The target is a thiamine-binding protein domain-containing protein from the TACK group of archaea.

Target sequence: MAKMVVSLSVTPLGTGSTSLSKHVKKVTDIIRESGLRYRTGAGFTDIELDSYRQLADLLDKIEKTLVDMGVQRISYVVKIDRRIDKELFIEEKIARAEGI

The site combines a strand, whose backbone is open to pairing, with a neighboring helix that carries both nonpolar and charged side chains. The design is a 94-residue minibinder.

Starting sequence: GRRVYRVEIANPEGRDKVITVGRDADGNLELVIEDADDSDSEAAEPDEVDEAELAEEDEAVKALGKSFAARLGPNATVTARFDDPNAPPETFTN

Co-folded model of the target and the binder:
């Protein structure tokens, strides 16, 4: 069961490419194939994680893949919502943000 | 108190990484992770932060740094730097 919800934004830099959609698709594929619960939103992907180690493993896989695709620089923005005394789920976080 | 504000991951075989620690306007932990030569060392600071949350932030940033170092190889090192100039940095090796 998830211990945290992470909101992740990945920005490939220095490519000069107009083909950012394939990088975004690949990042989404990596998240999906990791078996984690996730939801892609505007500008960020929300991901349920159990630990900081899982977060680091996910970012490492993303980094390796994008570098292999020719990306020269990558910037990540990572927002972490961790509840020590109870578990969080993506649906509950979204409902709170929307006032439901 | 002393807080981790920056984690430097040194890779003698390639590019160094930097984790810059901040918070968004709602007080949630926000990390910017990028190559060291692109880092602007600027963090967004919230008005109020609970000390228990500060300890969690420090643990999160160090753990991420160690995981990145493990990916880079056995010679990569991680240095956690604190916002207190009198606090010595903490260095971790693979």
């Amino acid at each position: 069961m998830a211990k945290m919800v992470v909101s992740l934004s990945v920005t490939p830099l220095g490519t000069g490419s107009t083909s950012l959609s394939k990088h975004v698709k690949k990042v989404t594929d990596i998240i999906r194939e990791s078996g984690l619960r996730y939801r892609t939103g505007a500008g960020f992907t929300d991901i349920e994680l159990d630990s900081y180690r899982q977060l680091a493993d996910l970012l490492d896989k993303i980094e390796k893949t994008l570098v292999d695709m020719g990306v020269q620089r990558i910037s990540y923005v990572v927002k972490i919502d961790r509840r020590i005394d109870k578990e969080l789920f993506i649906e509950e976080k979204i409902a709170r943000a929307e006032g439901i | 108190g002393r807080r981790v504000y920056r984690v430097e991951i040194a890779n003698p075989e390639g590019r160094d990484k930097v984790i810059t620690v901040g918070r968004d306007a709602d007080g949630n932990l926000e990390l910017v992770i990028e190559d060291a030569d692109d880092s602007d060392s600027e963090a967004a600071e919230p008005d109020e932060v609970d000390e228990a949350e500060l300890a969690e932030e420090d643990e999160a940033v160090k753990a991420l740094g160690k995981s990145f170092a493990a990916r880079l190889g056995p010679n990569a090192t991680v240095t956690a730097r604190f916002d207190d100039p009198n606090a010595p940095p903490e260095t971790f090796t693979n």

All structures and outcomes here are predictions, with no binding measurements behind them.

At the start, Leu29, Leu31 and Ile33 in the binder's third strand form backbone hydrogen bonds with target Ile80, Val78 and Tyr76. Along the binder helix, Ala60 rests on target Tyr52, Leu64 on Leu55 and Ala56, and Phe68 on Leu59. Binder Lys17, Asp24, Asp38, Glu56 and Arg71 form salt bridges with target Glu63, Lys79, Arg73, Arg82 and Asp60, respectively. Each step modifies the best design so far and is compared with it.

Step 1, L29F/D38E/A60Y, is predicted to be strongly deleterious. The variant has no reliable placement on the target, so its contacts cannot be read. Aromatic rings may crowd the spots where binder Leu29 meets target Ile80 and binder Ala60 meets target Tyr52, though the longer acid at loop position 38 could also contribute.

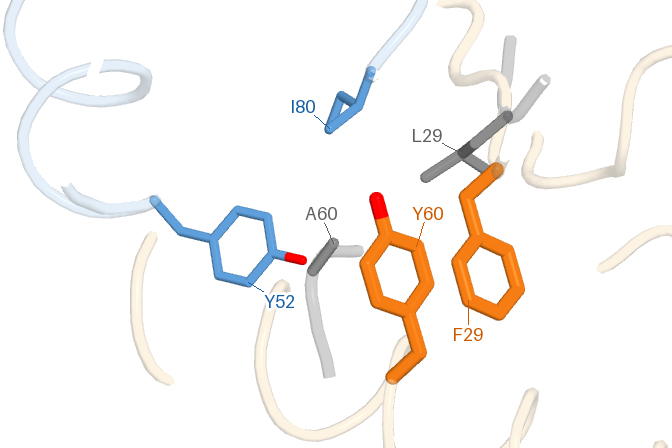
L29F and A60Y beside target Tyr52 and Ile80, with old side chains in gray, new ones in orange and target residues in blue. The close-ups each come from a single predicted structure, whose polar contacts are dashed; the text follows the consensus of the predictions, so the two can differ.

Step 2, S39A/K66L/F68M, ranks higher and is carried forward. In the helix, Met68 lies against target Ala56, whereas phenylalanine lay against Leu59. Binder Ala63 gains contact with target Tyr52, while binder Leu29 loses its packing and Glu56 its salt bridge. Flexible methionine may let the helices settle together differently, but the substitutions at 39 and 66, neither steadily touching the target, may share the credit.

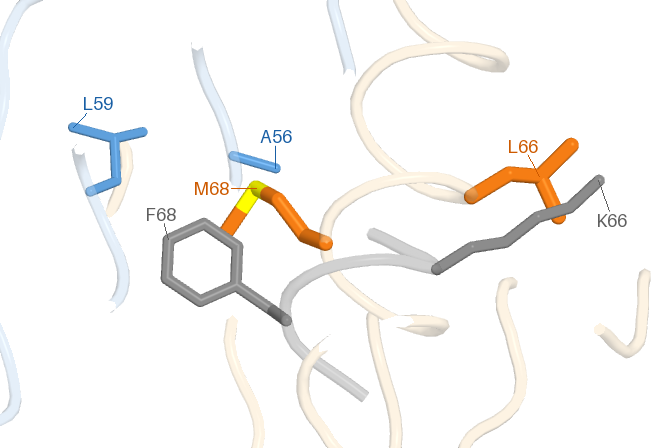
F68M and K66L, shown with target Ala56 and Leu59.

Step 3, L31Y, is predicted to be severely damaging. Binder Leu31 sits midway along the paired strand, hydrogen-bonded to target Val78, and with tyrosine the calculation finds no dependable complex. Because that bond uses backbone atoms, the likely problem is fitting a large ring with a polar tip beside it.

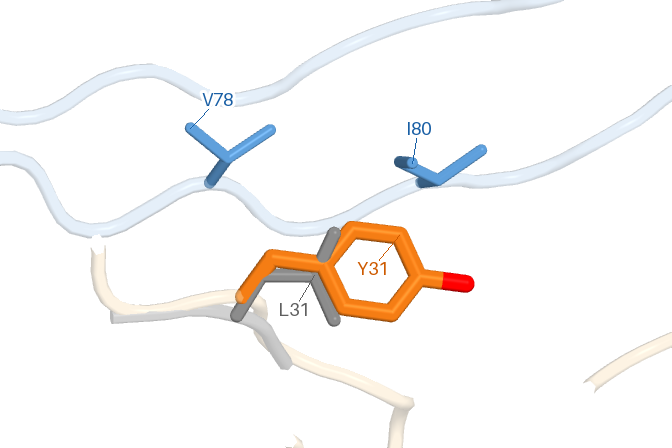
L31Y laid onto the earlier design's pose, near target Val78 and Ile80.

With E13Q/S41A/M68F in step 4, predicted affinity is lower. Phe68 trades target Ala56 for Leu59 again, and binder Arg71 loses its salt bridge to target Asp60, although binder Arg15 and Leu29 gain contacts. Neither loop substitution steadily engages the target. Together with step 2, this suggests a preference for methionine at 68, without isolating it.

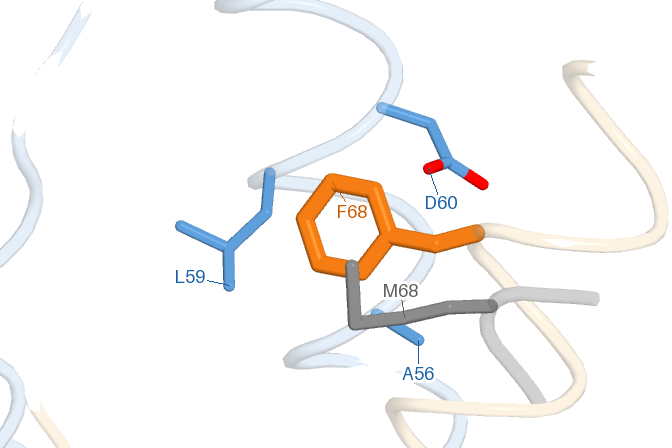
M68F among target Ala56, Leu59 and Asp60.

Step 5, R71A, is predicted to be beneficial and is kept. The helix arginine formed salt bridges with target Asp57 and Asp60 but also sat near the positive Lys64; alanine only grazes the target helix. Relief of repulsion, or of the cost of ordering a long side chain, may outweigh the lost bridges in this particular design.

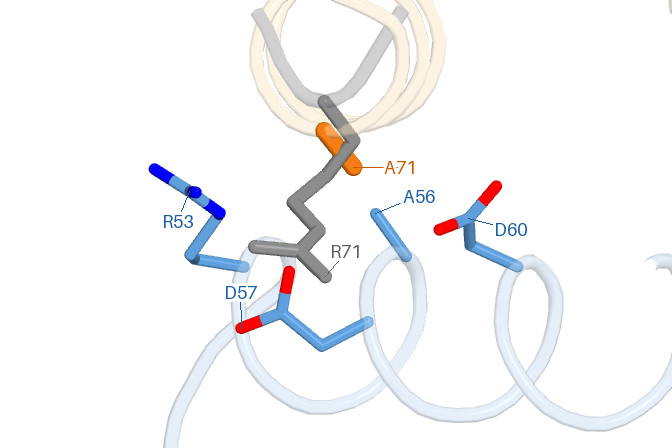
R71A opposite target Arg53, Ala56, Asp57 and Asp60.

Step 6, G65A, ranks lower. Neither residue at this helix position holds a contact with the target, so the interface offers no explanation. Alanine usually stabilizes helices, but its methyl group may be hard to accommodate within this binder's fold.

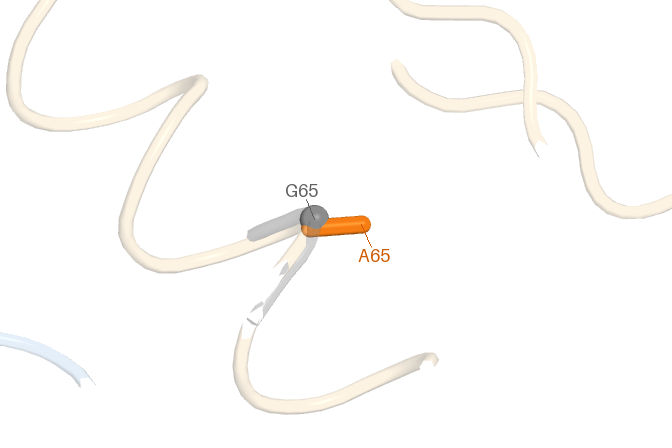
G65A, with no target residue near enough to draw.

Step 7, L54R/A71R/A87S, is probably disfavored by the calculation. Restored Arg71 bridges to target Asp57 and leans on Asp60, while binder Leu29 gains a backbone bond to target Ile80 and binder Leu64 reaches target Ala56. Helix position 54 and loop position 87 have no lasting target partners. The added contacts do not account for the apparent decline.

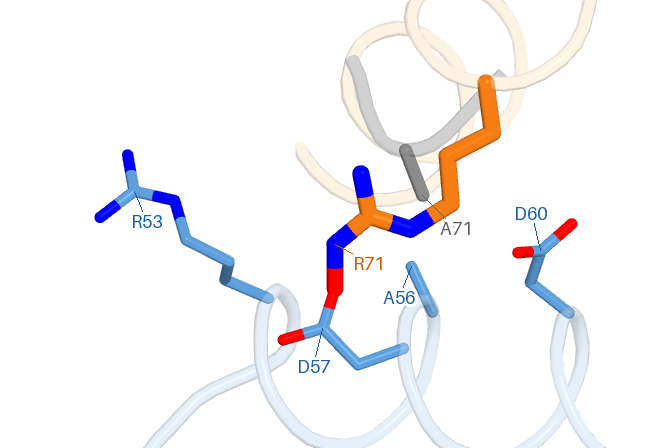
A71R facing target Arg53, Ala56, Asp57 and Asp60.

Step 8, S41E/V49L/A71R, ranks far lower. Arg71 now pairs with target Asp57 and Asp60, and binder Leu29 and Leu31 gain contacts with target Ile80, but binder Arg15 loses its hydrogen bond to the backbone of target Gln72. The loop substitutions make no stable target contact and may act through the binder's own conformation. Again, extra salt bridges do not ensure a better prediction.

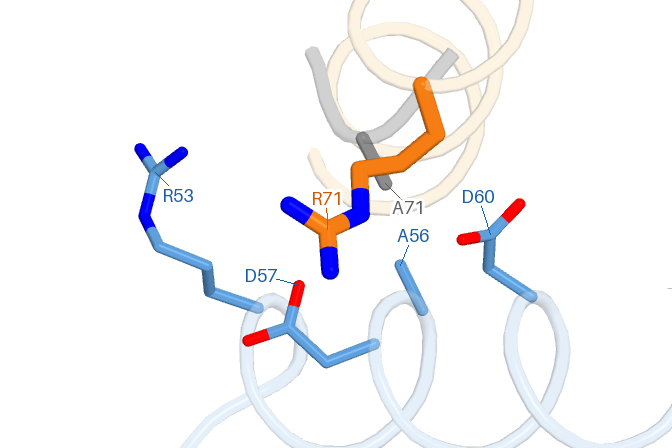
Target Arg53, Ala56, Asp57 and Asp60 around A71R.

In step 9, V32I/A60S/L64Y is predicted to be highly deleterious. Strand position 32 only brushes the target before and after. Ser60 gives up alanine's contact with target Tyr52, as does binder Ala63, while Tyr64 meets target Tyr52 and Arg82 in place of Leu55. The larger ring may displace the helix, and polar serine may suit this patch poorly.

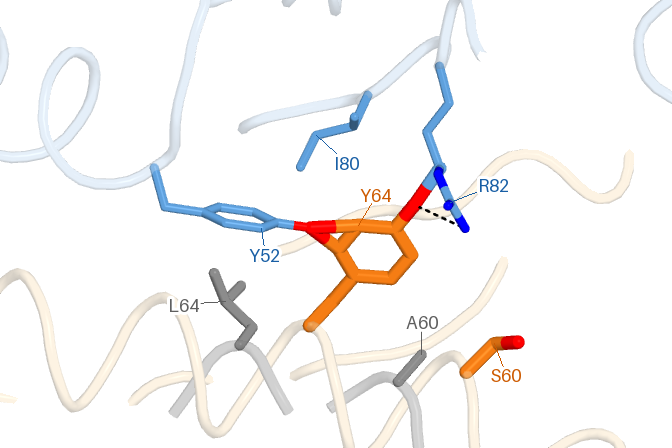
L64Y and A60S with target Tyr52, Ile80 and Arg82, the old binder laid onto the new pose.

Step 10, L31I/S67E/L72R, gives much lower predicted affinity. Ile31 keeps the backbone bond to target Val78 and touches Ile80, Glu67 in the helix adds a salt bridge to target Arg53, and position 72 still only skims target Asp60. Meanwhile binder Asp24, Asp38 and Ala60 lose their packing against target Lys79, Arg73 and Tyr52. The local gains appear to come at the expense of the wider fit.

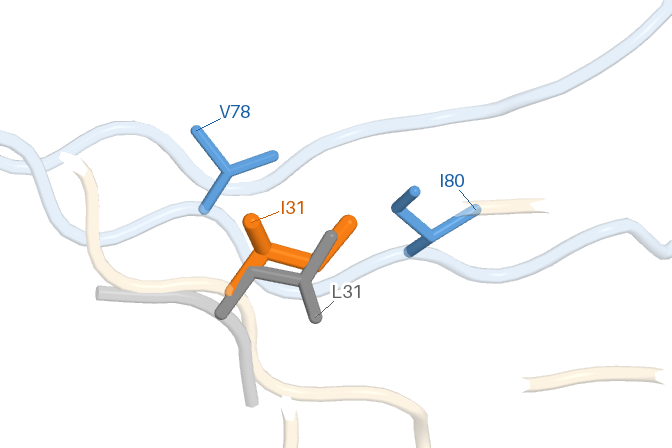
L31I next to target Val78 and Ile80.

Step 11, V32P/I33L/D35L, is strongly disfavored by the calculation, and no credible bound arrangement emerges. All three lie in the pairing strand, where Ile33 bonded to and packed against target Tyr76. Proline lacks an amide hydrogen and tends to distort strands, which could overwhelm any benefit of removing binder Asp35 from beside the negative target Glu63.

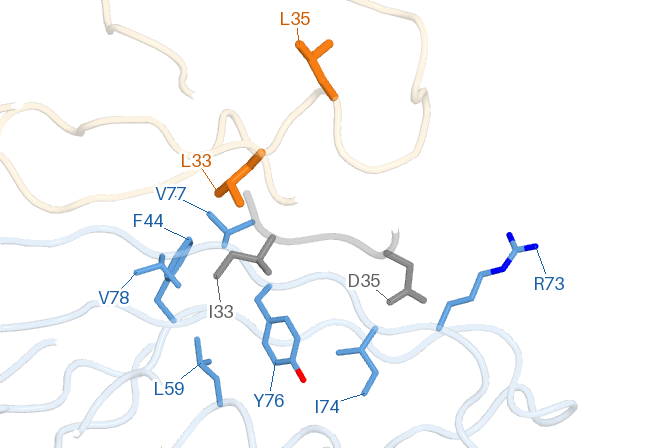
I33L and D35L laid onto the earlier design's pose, with target Phe44, Leu59, Arg73, Ile74, Tyr76, Val77 and Val78.

Step 12, L54R alone, is predicted to be neutral and is not retained. Neither side chain at this helix position steadily contacts the target. The probable decline in step 7 therefore more likely involves A71R, A87S or the combination.

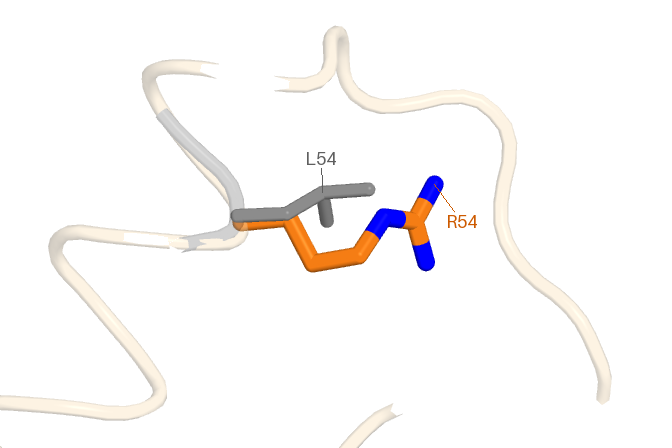
L54R, with no target residue within drawing distance.

Step 13, A43P/D58R/A71R, is predicted to be advantageous and becomes the best design so far. Arg71 lies across target Ala56, Asp57 and Asp60 and bridges to Asp57, despite the nearby positive Arg53. Binder Leu29 gains bonding and packing with target Ile80, and binder Leu64 reaches target Tyr52, while some contacts with target Lys79 lapse. Since alanine beat arginine in step 5, loop Pro43 or helix Arg58 may be helping indirectly, perhaps by shaping the binder; neither has a steady target partner.

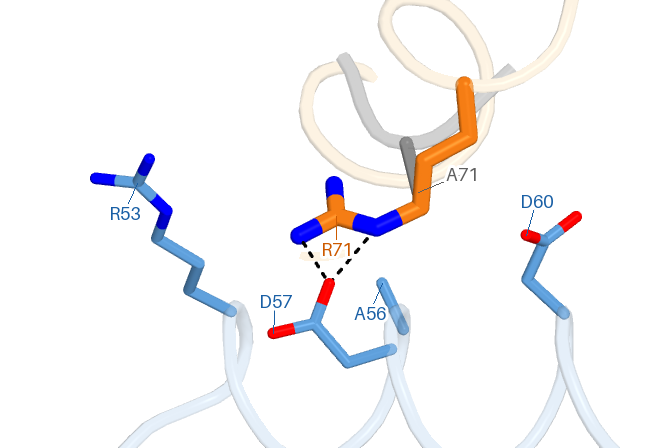
A71R alongside target Arg53, Ala56, Asp57 and Asp60.

Step 14, K17H/I33S/R71Q, ranks much lower, with no trustworthy docking. It replaces the positive residues that paired with target Glu63 and Asp57, and puts a small polar side chain where isoleucine covered target Tyr76. Any of these losses could matter.

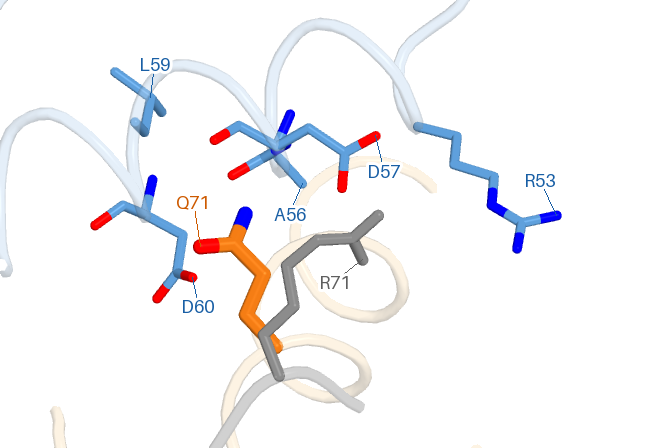
R71Q laid onto the earlier design's pose, near target Arg53, Ala56, Asp57, Leu59 and Asp60.

In step 15, E30P/A60M/R71A is predicted to be very damaging, and the binder's position becomes uncertain. Binder Glu30 lay against target Val77 and Lys79, and proline there may disrupt the paired strand. Methionine may also be too long for the space beside target Tyr52. R71A is a less likely cause, having helped on its own in an earlier background.

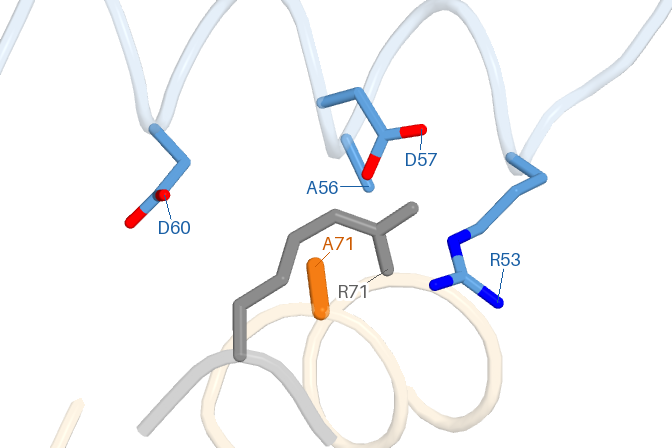
R71A with target Arg53, Ala56, Asp57 and Asp60.

For step 16, D38Y/A60E/L64V, predicted affinity is far lower. Tyr38 loses the loop's salt bridge and packing with target Arg73, Glu60 scarcely reaches target Tyr52, and the shorter Val64 keeps Tyr52 but lets go of target Leu55 and Ala56. New contacts from binder Ser67 and Arg71 apparently cannot offset the loss of both charge pairing and nonpolar packing.

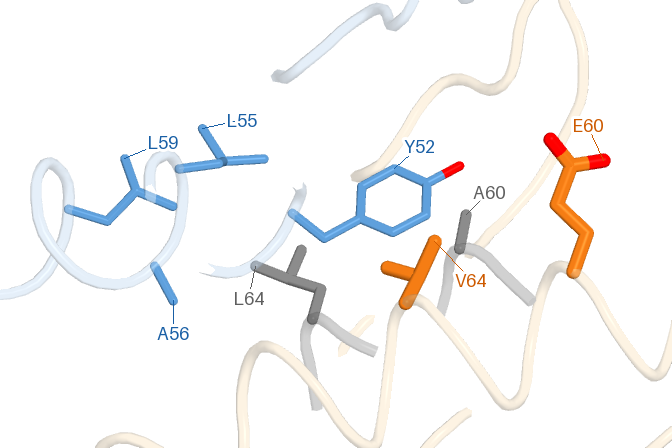
L64V and A60E against target Tyr52, Leu55, Ala56 and Leu59.

Step 17, D38G/S67H/T77S, is heavily disfavored by the calculation. Gly38 has no side chain to pair with target Arg73. His67 settles against target Arg53, but binder Leu64 slips off target Tyr52; position 77, in the binder's fourth strand, stays out of regular contact. Loss of the Arg73 bridge, shared with step 16, is a plausible contributor.

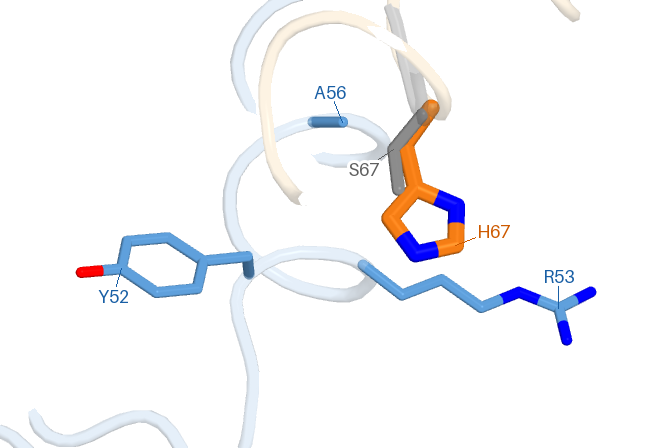
S67H near target Tyr52, Arg53 and Ala56.

Step 18, L29A/A60I/L64A, is predicted to be sharply deleterious and yields no well-defined complex. It trims the leucines that covered target Ile80 and the Tyr52, Leu55 and Ala56 patch, while adding branched bulk at 60. Gaps in some places and crowding in another are a likely explanation.

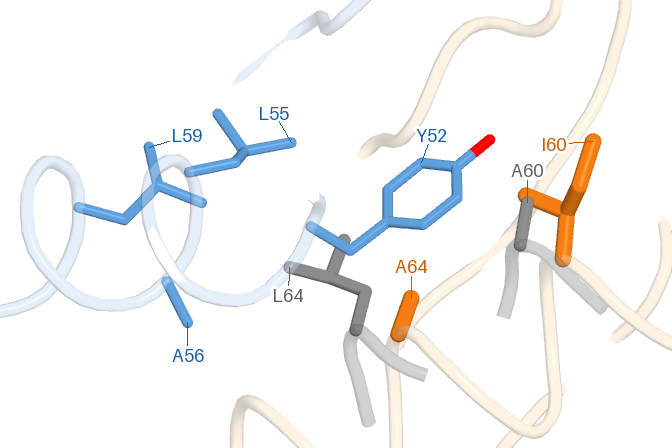
L64A and A60I laid onto the earlier design's pose, with target Tyr52, Leu55, Ala56 and Leu59.

The best design overall comes from step 13 and ranks far above the start, with a confidently predicted interface. It carries S39A/A43P/D58R/K66L/F68M, position 71 having returned to arginine.

Final sequence: GRRVYRVEIANPEGRDKVITVGRDADGNLELVIEDADDADSEPAEPDEVDEAELAEEREAVKALGLSMAARLGPNATVTARFDDPNAPPETFTN

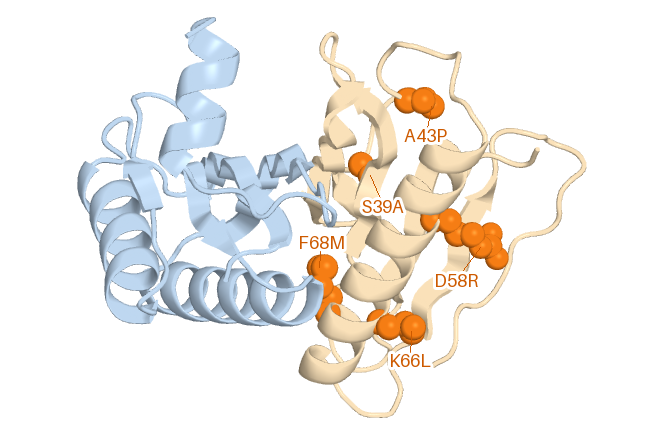
The whole final complex, with the target in pale blue, the binder in pale orange and side chains that differ from the start as orange spheres.

For this target, the predictions favor a binder strand that pairs with target Tyr76, Val78 and Ile80 and carries aliphatic side chains: Ile33, Leu31 and Leu29. On the binder helix they favor small alanines at 60 and 63 against target Tyr52, leucine at 64 across Tyr52, Leu55 and Ala56, glycine over alanine at 65, and probably methionine at 68. Around this core, the preferred design matches binder Lys17, Asp24 and Asp38 to target Glu63, Lys79 and Arg73. Binder Arg71 can engage the acidic part of the target helix, but its value appears to depend on the rest of the sequence.

The clearest substitution to avoid is tyrosine at binder position 31. The predictions also disfavor designs that put proline in the pairing strand or replace Ala60, Leu64 or Asp38, although those lessons rest on substitutions made in combination.